Biochemist: We have two chains, a fungal target and a 70-residue minibinder.
Target, a CFEM domain-containing protein from Penicillium: MKLSMLLPLTALLSFAAADFPDEDLSQCLIKCLSMGAGVAGCSSYVDTACTCHTEAFKDTVGTCLKKSCIQEDIDTAAQLHKRVCGADQ
Starting binder: WKKVKRKLKEKKEENSNQMLKERMELLLEQVERYGLQKEVERVYEENGGESFEELFEKMRDAFLKKLKSQ

Predicted complex (target, then binder):
Amino acid sequence: MKLSMLLPLTALLSFAAADFPDEDLSQCLIKCLSMGAGVAGCSSYVDTACTCHTEAFKDTVGTCLKKSCIQEDIDTAAQLHKRVCGADQ
Amino acid sequence: WKKVKRKLKEKKEENSNQMLKERMELLLEQVERYGLQKEVERVYEENGGESFEELFEKMRDAFLKKLKSQ
Repeated sequence: MKLSMLLPLTALLSFAAADFPDEDLSQCLIKCLSMGAGVAGCSSYVDTACTCHTEAFKDTVGTCLKKSCIQEDIDTAAQLHKRVCGADQ
Repeated sequence: WKKVKRKLKEKKEENSNQMLKERMELLLEQVERYGLQKEVERVYEENGGESFEELFEKMRDAFLKKLKSQ
């Protein structure tokens, strides 16, 4: 029996944003994160090398959340930023 | 700058892409926040014949370039 075929090889291929939490983000938050990346010139909101160091990203996301989303999304975004970028970002 | 915002609002009303409309609004707010209206207005005037999406991209790139060059 060749059980070395464990499907985990496929999981290894889905590597990528290991530092980015894969918890369920609301669609409103995802929209605002995507818009922030677009305004900040980042390739996506998971591009933390860009999003953590571009102040326009944080400001744009904050403006979007206040206009379009609920307080829970605002709180989630703050926690996400701290978790993803750390305290010195 | 006010004239640029008014013309972009008119162009926005013609555009069916809601995400792009909202993205443009956010860009304009950030331009004002950082005081870079003059640089971005010049780029708008040079590209008045472009699509709404192309205007966004060129205005955004000018904003970020100037912001970075402090």
Where do they meet?

Structural biologist: On the target, mostly at helical residues: K31, S34, M35, G38, V39 and A40 in one stretch, E55, A56, D59, T60, T63, C64 and K67 in another, plus G41 in a loop. The binder covers them with helix 2 and helix 4. In helix 2, L26 sits among M35, T60, T63 and C64, while E22 and E29 form salt bridges with K31 and K67. In helix 4, F56 and R60 lie on V39, and L64 on A40. Every structure here, and every effect on binding, is computed from models rather than measured.

Biochemist: Begin with Q30V, in the middle of binder helix 2.

Structural biologist: Q30V is predicted to leave binding about unchanged, so the working design keeps Q30. Q30 packs against target D59 and T60; V30 keeps only T60. Neighbors make up some contact, with E29 reaching T63 and Y34 lying against D59. Probably the small apolar side chain is tolerated because T60 offers it a surface.

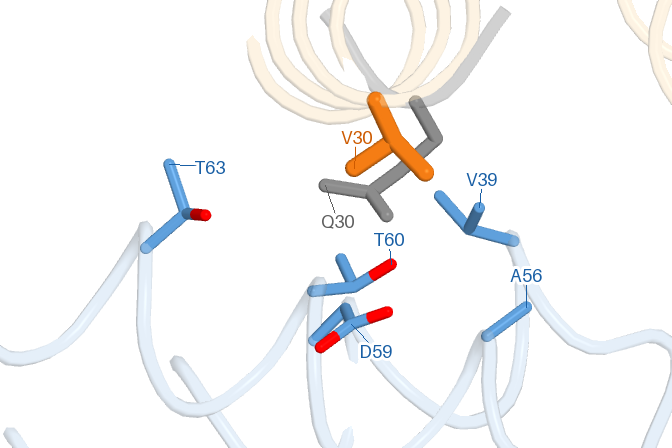
Q30V, with the old side chain in gray, the new one in orange and target residues V39, A56, D59, T60 and T63 in blue. Throughout, dashed lines are the polar contacts of just the one model drawn; the discussion ignores those that don't recur across predictions.

Biochemist: Next, two lysines in helix 2: E22K with Y34K.

Structural biologist: Together they are predicted to weaken binding greatly, and neither is kept. E22 has a salt bridge with target K31 and packs on M35; Y34 hydrogen-bonds to D59. With both lysines in place, the model finds no reliable arrangement, so new contacts can't be read. A likely contributor is K22, which would put a positive charge where K31 already has one, but the pair doesn't separate the two effects.

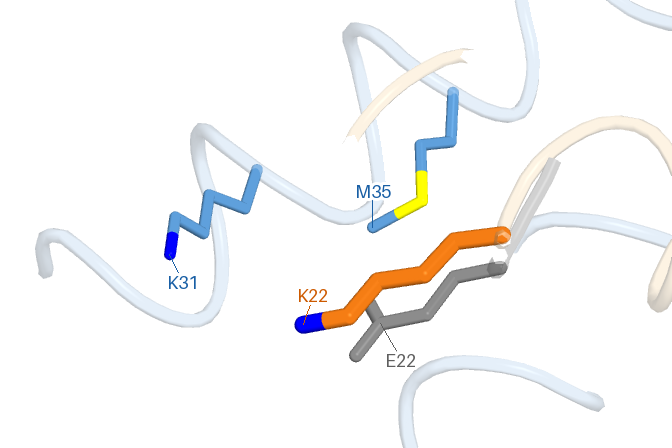
E22K, shown beside target residues K31 and M35.

Biochemist: What about L26V, a trim of one apolar side chain in helix 2?

Structural biologist: That single replacement is predicted to weaken binding greatly, so L26 stays. L26 touches M35, T60, T63 and C64 of the target at once. With V26 the complex no longer settles into a trustworthy pose. Valine is still apolar but smaller, so it probably fills this pocket too poorly.

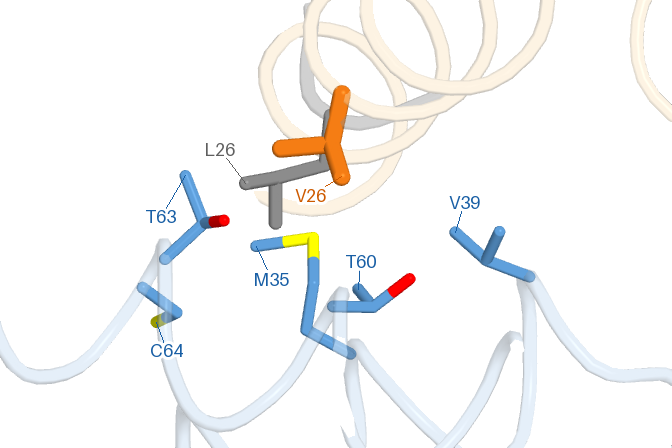
L26V, with target residues M35, V39, T60, T63 and C64.

Biochemist: R23M, also in helix 2, swaps a charged side chain for an apolar one.

Structural biologist: R23M is predicted to strengthen binding, and the working design now carries it. R23 packs only on target G38, whereas M23 packs on both G38 and M35. The likely reason is that an uncharged, apolar side chain suits M35 better than arginine does.

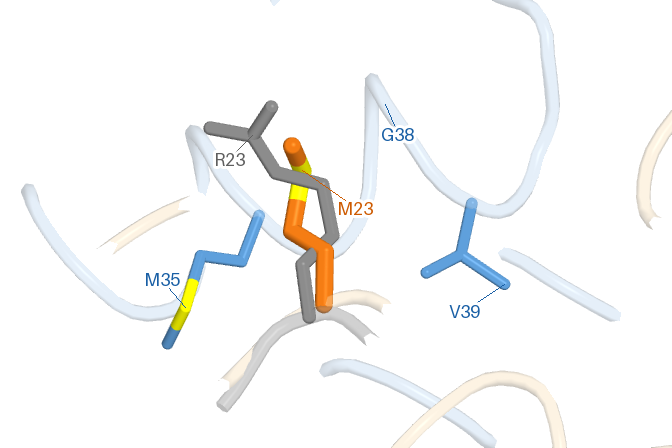
R23M, with target residues M35, G38 and V39.

Biochemist: Now helix 4, with L64R and L67K together.

Structural biologist: The pair is predicted to weaken binding greatly, and both leucines stay. L64 packs on target A40, and L67 only grazes A56. In the variant the whole binder shifts: R64 packs on S43 and hydrogen-bonds to its backbone, K67 lies loosely near A40 and G41, and E22 loses both K31 and M35. Charged side chains probably fit poorly where L64 meets A40, though the two replacements can't be told apart.

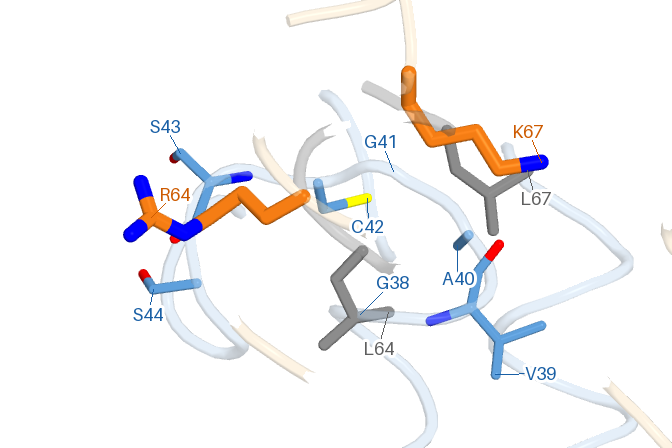
L64R and L67K, with the old binder laid onto the new pose and target residues G38, V39, A40, G41, C42, S43 and S44.

Biochemist: Staying in helix 4, try R60Q with F63M.

Structural biologist: Binding is again predicted to weaken greatly, and neither replacement is kept. The R60 side chain hydrogen-bonds to the backbone of target G38 and packs on V39; F63 makes only slight contact with A56. The variant gives no dependable pose. Glutamine is polar but shorter than arginine, so lost reach is a plausible cause, with F63M a possible contributor.

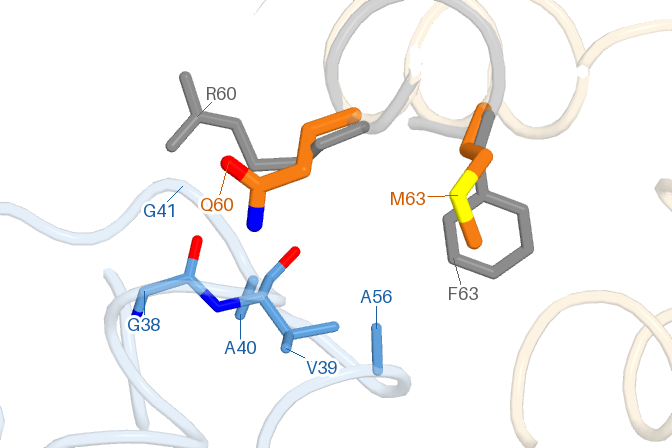
R60Q and F63M, laid onto the earlier design's pose, with target residues G38, V39, A40, G41 and A56.

Biochemist: And R60P with L64V?

Structural biologist: This pair too is predicted to weaken binding greatly, so R60 and L64 remain. R60 gives up its hydrogen bond at G38, and P60 only brushes S34 and G38. V64 leaves A40 for C42 and S43. The binder moves, and E22 loses its contacts with K31 and M35. Proline tends to disrupt helices, which may be part of the trouble, but L64V changed at the same time.

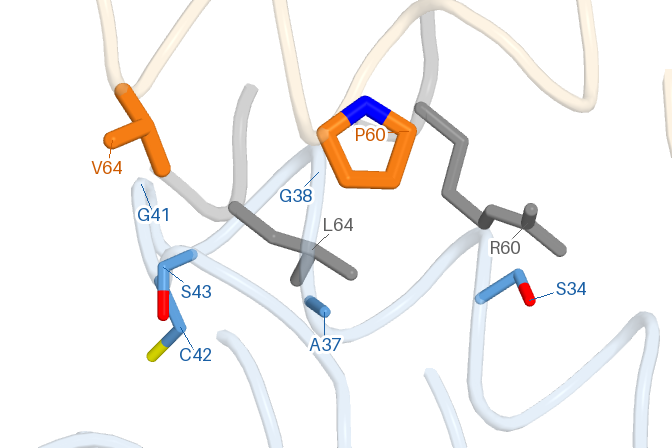
R60P and L64V, with the old binder laid onto the new pose and target residues S34, A37, G38, G41, C42 and S43.

Biochemist: Move away from the interface: Y44F in helix 3 and E57Y in helix 4.

Structural biologist: Together they are predicted to strengthen binding, and both join R23M in the working design. Neither position has a steady target contact before or after, so the contacts don't explain the gain. Nor can it be assigned to one replacement.

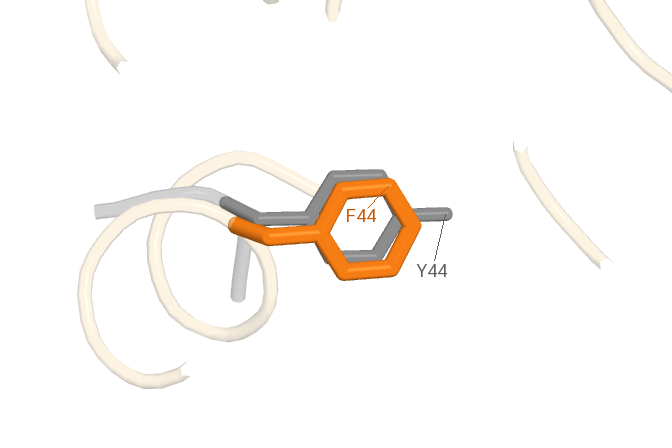
Y44F, with no target residue close enough to be drawn.

Biochemist: Does a charge reversal nearby matter, E46R in helix 3?

Structural biologist: E46R is predicted to make almost no difference, and E46 is retained. Neither E46 nor R46 holds a steady contact with the target. That distance probably explains why even a reversed charge has so little effect.

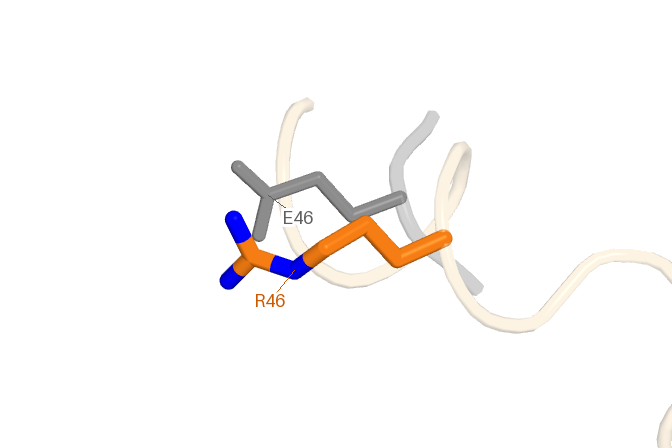
E46R, with no target residue close enough to be drawn.

Biochemist: Then E25P in helix 2, paired with F56Y in helix 4.

Structural biologist: The pair is predicted to weaken binding greatly, and both are dropped. E25 doesn't steadily touch the target, and nor does P25. F56 packs on target V39; Y56 instead hydrogen-bonds to the backbone of G38. Elsewhere, L26 loses C64, L27 loses V39 and Q30 loses T60. Proline within helix 2 could well disturb those neighbors, but F56Y may share the blame.

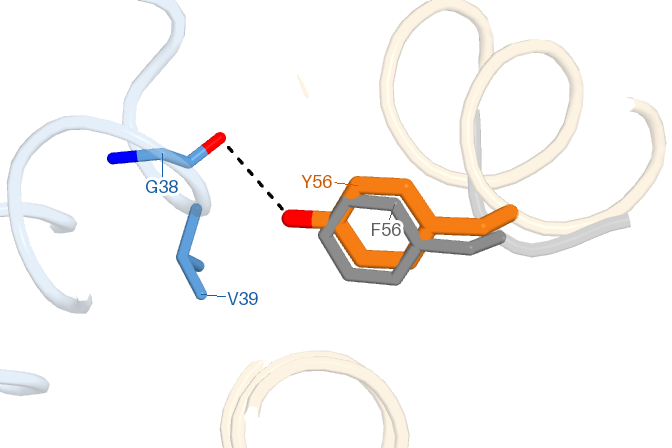
F56Y, with target residues G38 and V39.

Biochemist: Back to position 30, this time with Q30N.

Structural biologist: Q30N is predicted to weaken binding, though not drastically, and Q30 stays. In the current working design, Q30 packs on target D59 and T60 and hydrogen-bonds to T63. N30 keeps just a hydrogen bond, to T60, while R33 picks up one to T63. Asparagine is shorter yet still polar, so it probably loses packing without offering an apolar surface in return.

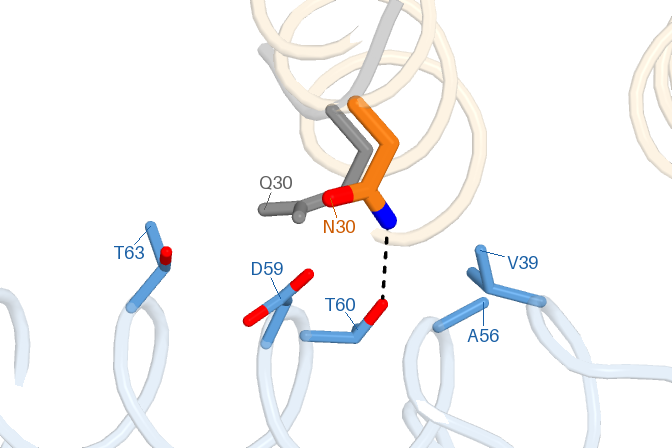
Q30N, with target residues V39, A56, D59, T60 and T63.

Biochemist: What if R60 becomes aromatic: R60F, alongside F63Y?

Structural biologist: These two are predicted to weaken binding greatly, and neither is carried forward. R60 has its hydrogen bond to the G38 backbone and its packing on V39 to lose, F63 only a faint touch on A56. No believable pose emerges for the variant. Phenylalanine's side chain can't form that hydrogen bond, a reasonable explanation, but F63Y is not ruled out.

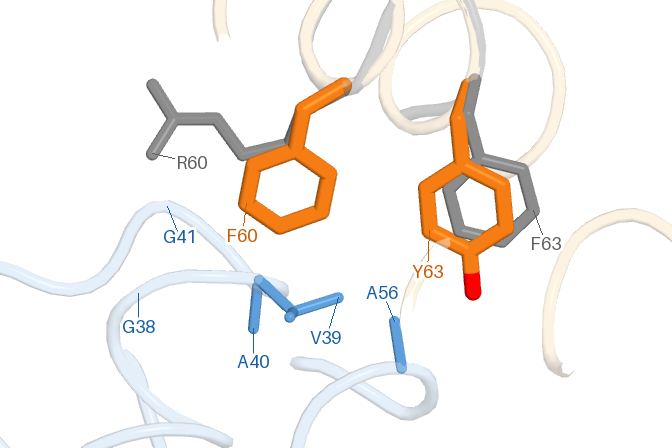
R60F and F63Y, laid onto the earlier design's pose, with target residues G38, V39, A40, G41 and A56.

Biochemist: Consider E22M in helix 2 with F63L in helix 4.

Structural biologist: The combination is predicted to weaken binding, by a moderate amount, and E22 and F63 stay. M22 still packs on target M35 and also on K31, but the salt bridge with K31 is gone. L63 lacks even F63's slight contact with A56, while M19 gains S34. Losing the charge pairing probably costs more than the added packing returns, though F63L may contribute.

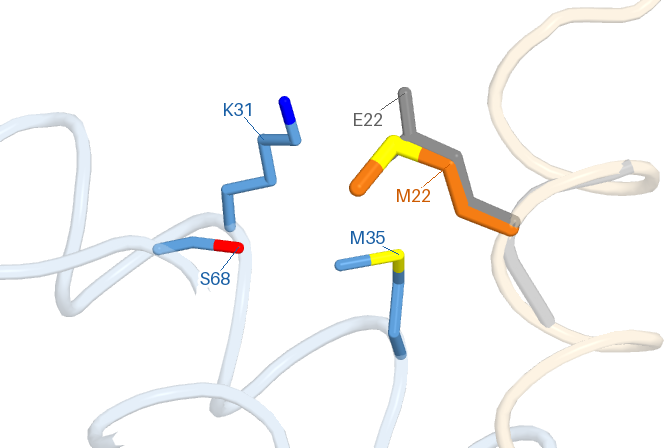
E22M, with target residues K31, M35 and S68.

Biochemist: And E22M with F56Y instead?

Structural biologist: That version is predicted to weaken binding greatly, so both original residues stay. M22 again packs on K31 and M35 without the salt bridge. F56, which packs on V39, becomes Y56, which only skims G38 and V39. Tyrosine's added hydroxyl probably suits apolar V39 less well, but the test doesn't isolate it.

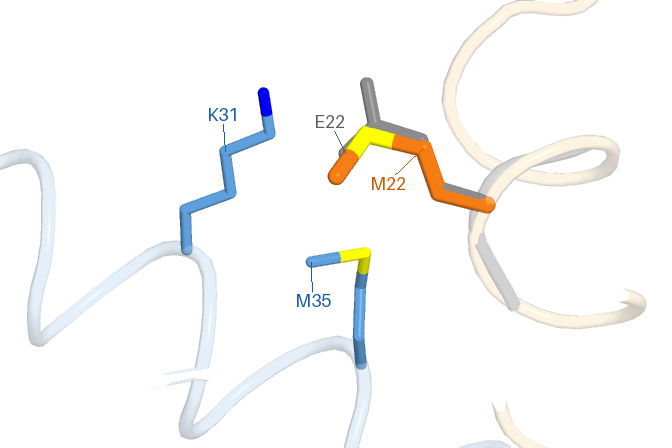
E22M, with target residues K31 and M35.

Biochemist: M23 is already in the working design. Does M23F do more?

Structural biologist: M23F is predicted to weaken binding greatly, and M23 remains. F23 does touch both M35 and G38, yet E22 loses M35, and both L27 and F56 lose V39. A bulky, rigid aromatic ring probably crowds its neighbors where flexible methionine does not.

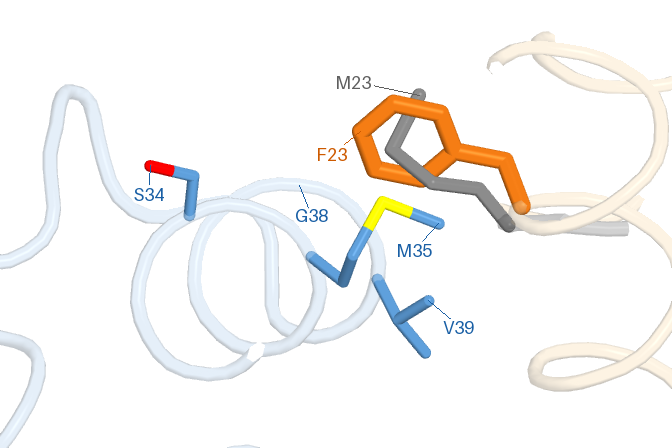
M23F, with target residues S34, M35, G38 and V39.

Biochemist: Try L26F in helix 2 with L64K in helix 4.

Structural biologist: Together they are predicted to weaken binding greatly, and both leucines are kept. L26 loses its place among M35, T60, T63 and C64, and L64 its packing on A40; the model offers no pose firm enough to show what replaces them. Phenylalanine may be too large for the L26 site, and lysine's charge may suit A40 badly, but the pair leaves both open.

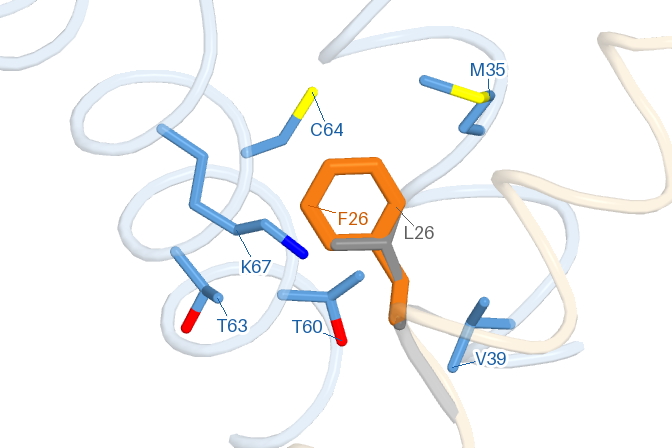
L26F, laid onto the earlier design's pose, with target residues M35, V39, T60, T63, C64 and K67.

Biochemist: Next, E13K in helix 1 with Q30L in helix 2.

Structural biologist: This pair is predicted to strengthen binding, and both replacements enter the working design. Position 13 has no steady target contact either way. Q30 packs on D59 and T60 and hydrogen-bonds to T63; L30 packs on A56 and D59. R33 trades its salt bridge with D59 for a hydrogen bond to T63, and L27 loses V39. Leucine's apolar fit against A56 probably helps, but E13K could share the credit.

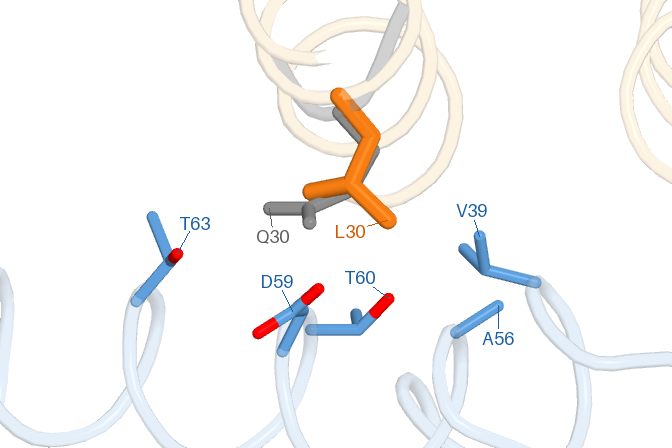
Q30L, with target residues V39, A56, D59, T60 and T63.

Biochemist: So where does that leave us?

Structural biologist: This is the best design overall, carrying E13K, R23M, Q30L, Y44F and E57Y. It is predicted to bind far more strongly than the start, in a well-defined modelled pose.
Final binder: WKKVKRKLKEKKKENSNQMLKEMMELLLELVERYGLQKEVERVFEENGGESFEELFYKMRDAFLKKLKSQ

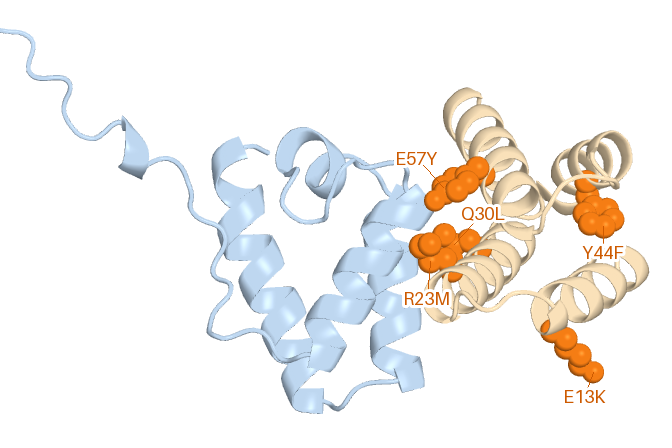
The whole final complex, with the target in pale blue, the binder in pale orange and the side chains that differ from the start as orange spheres.

Biochemist: What does this target want from a binder?

Structural biologist: The predictions favor an apolar core in helix 2, edged by charge. Keep leucine at 26, among M35, T60, T63 and C64: valine alone fails badly, and phenylalanine fares no better in a pair. At 23, facing M35 and G38, methionine is favored over both arginine and phenylalanine. At 30, leucine looks best, though it arrived with E13K; valine matches glutamine, and asparagine is worse.

An acid at 22 suits K31. Lysine and methionine there both accompany losses, always with a partner change. E29 makes a similar salt bridge with K67, and Y34 a hydrogen bond to D59, but E29 is never varied and Y34 only alongside E22.

In helix 4, the predictions favor F56 against V39, R60 reaching the G38 backbone, and L64 on A40. Every replacement tried at these three is predicted to weaken binding greatly, but always in a pair, so the advice is to keep them rather than to claim each is proven essential. Avoid charge at 64, and treat proline in either helix with suspicion. Away from the interface, Y44F with E57Y shows that residues without target contacts can still matter, for reasons the contacts don't reveal.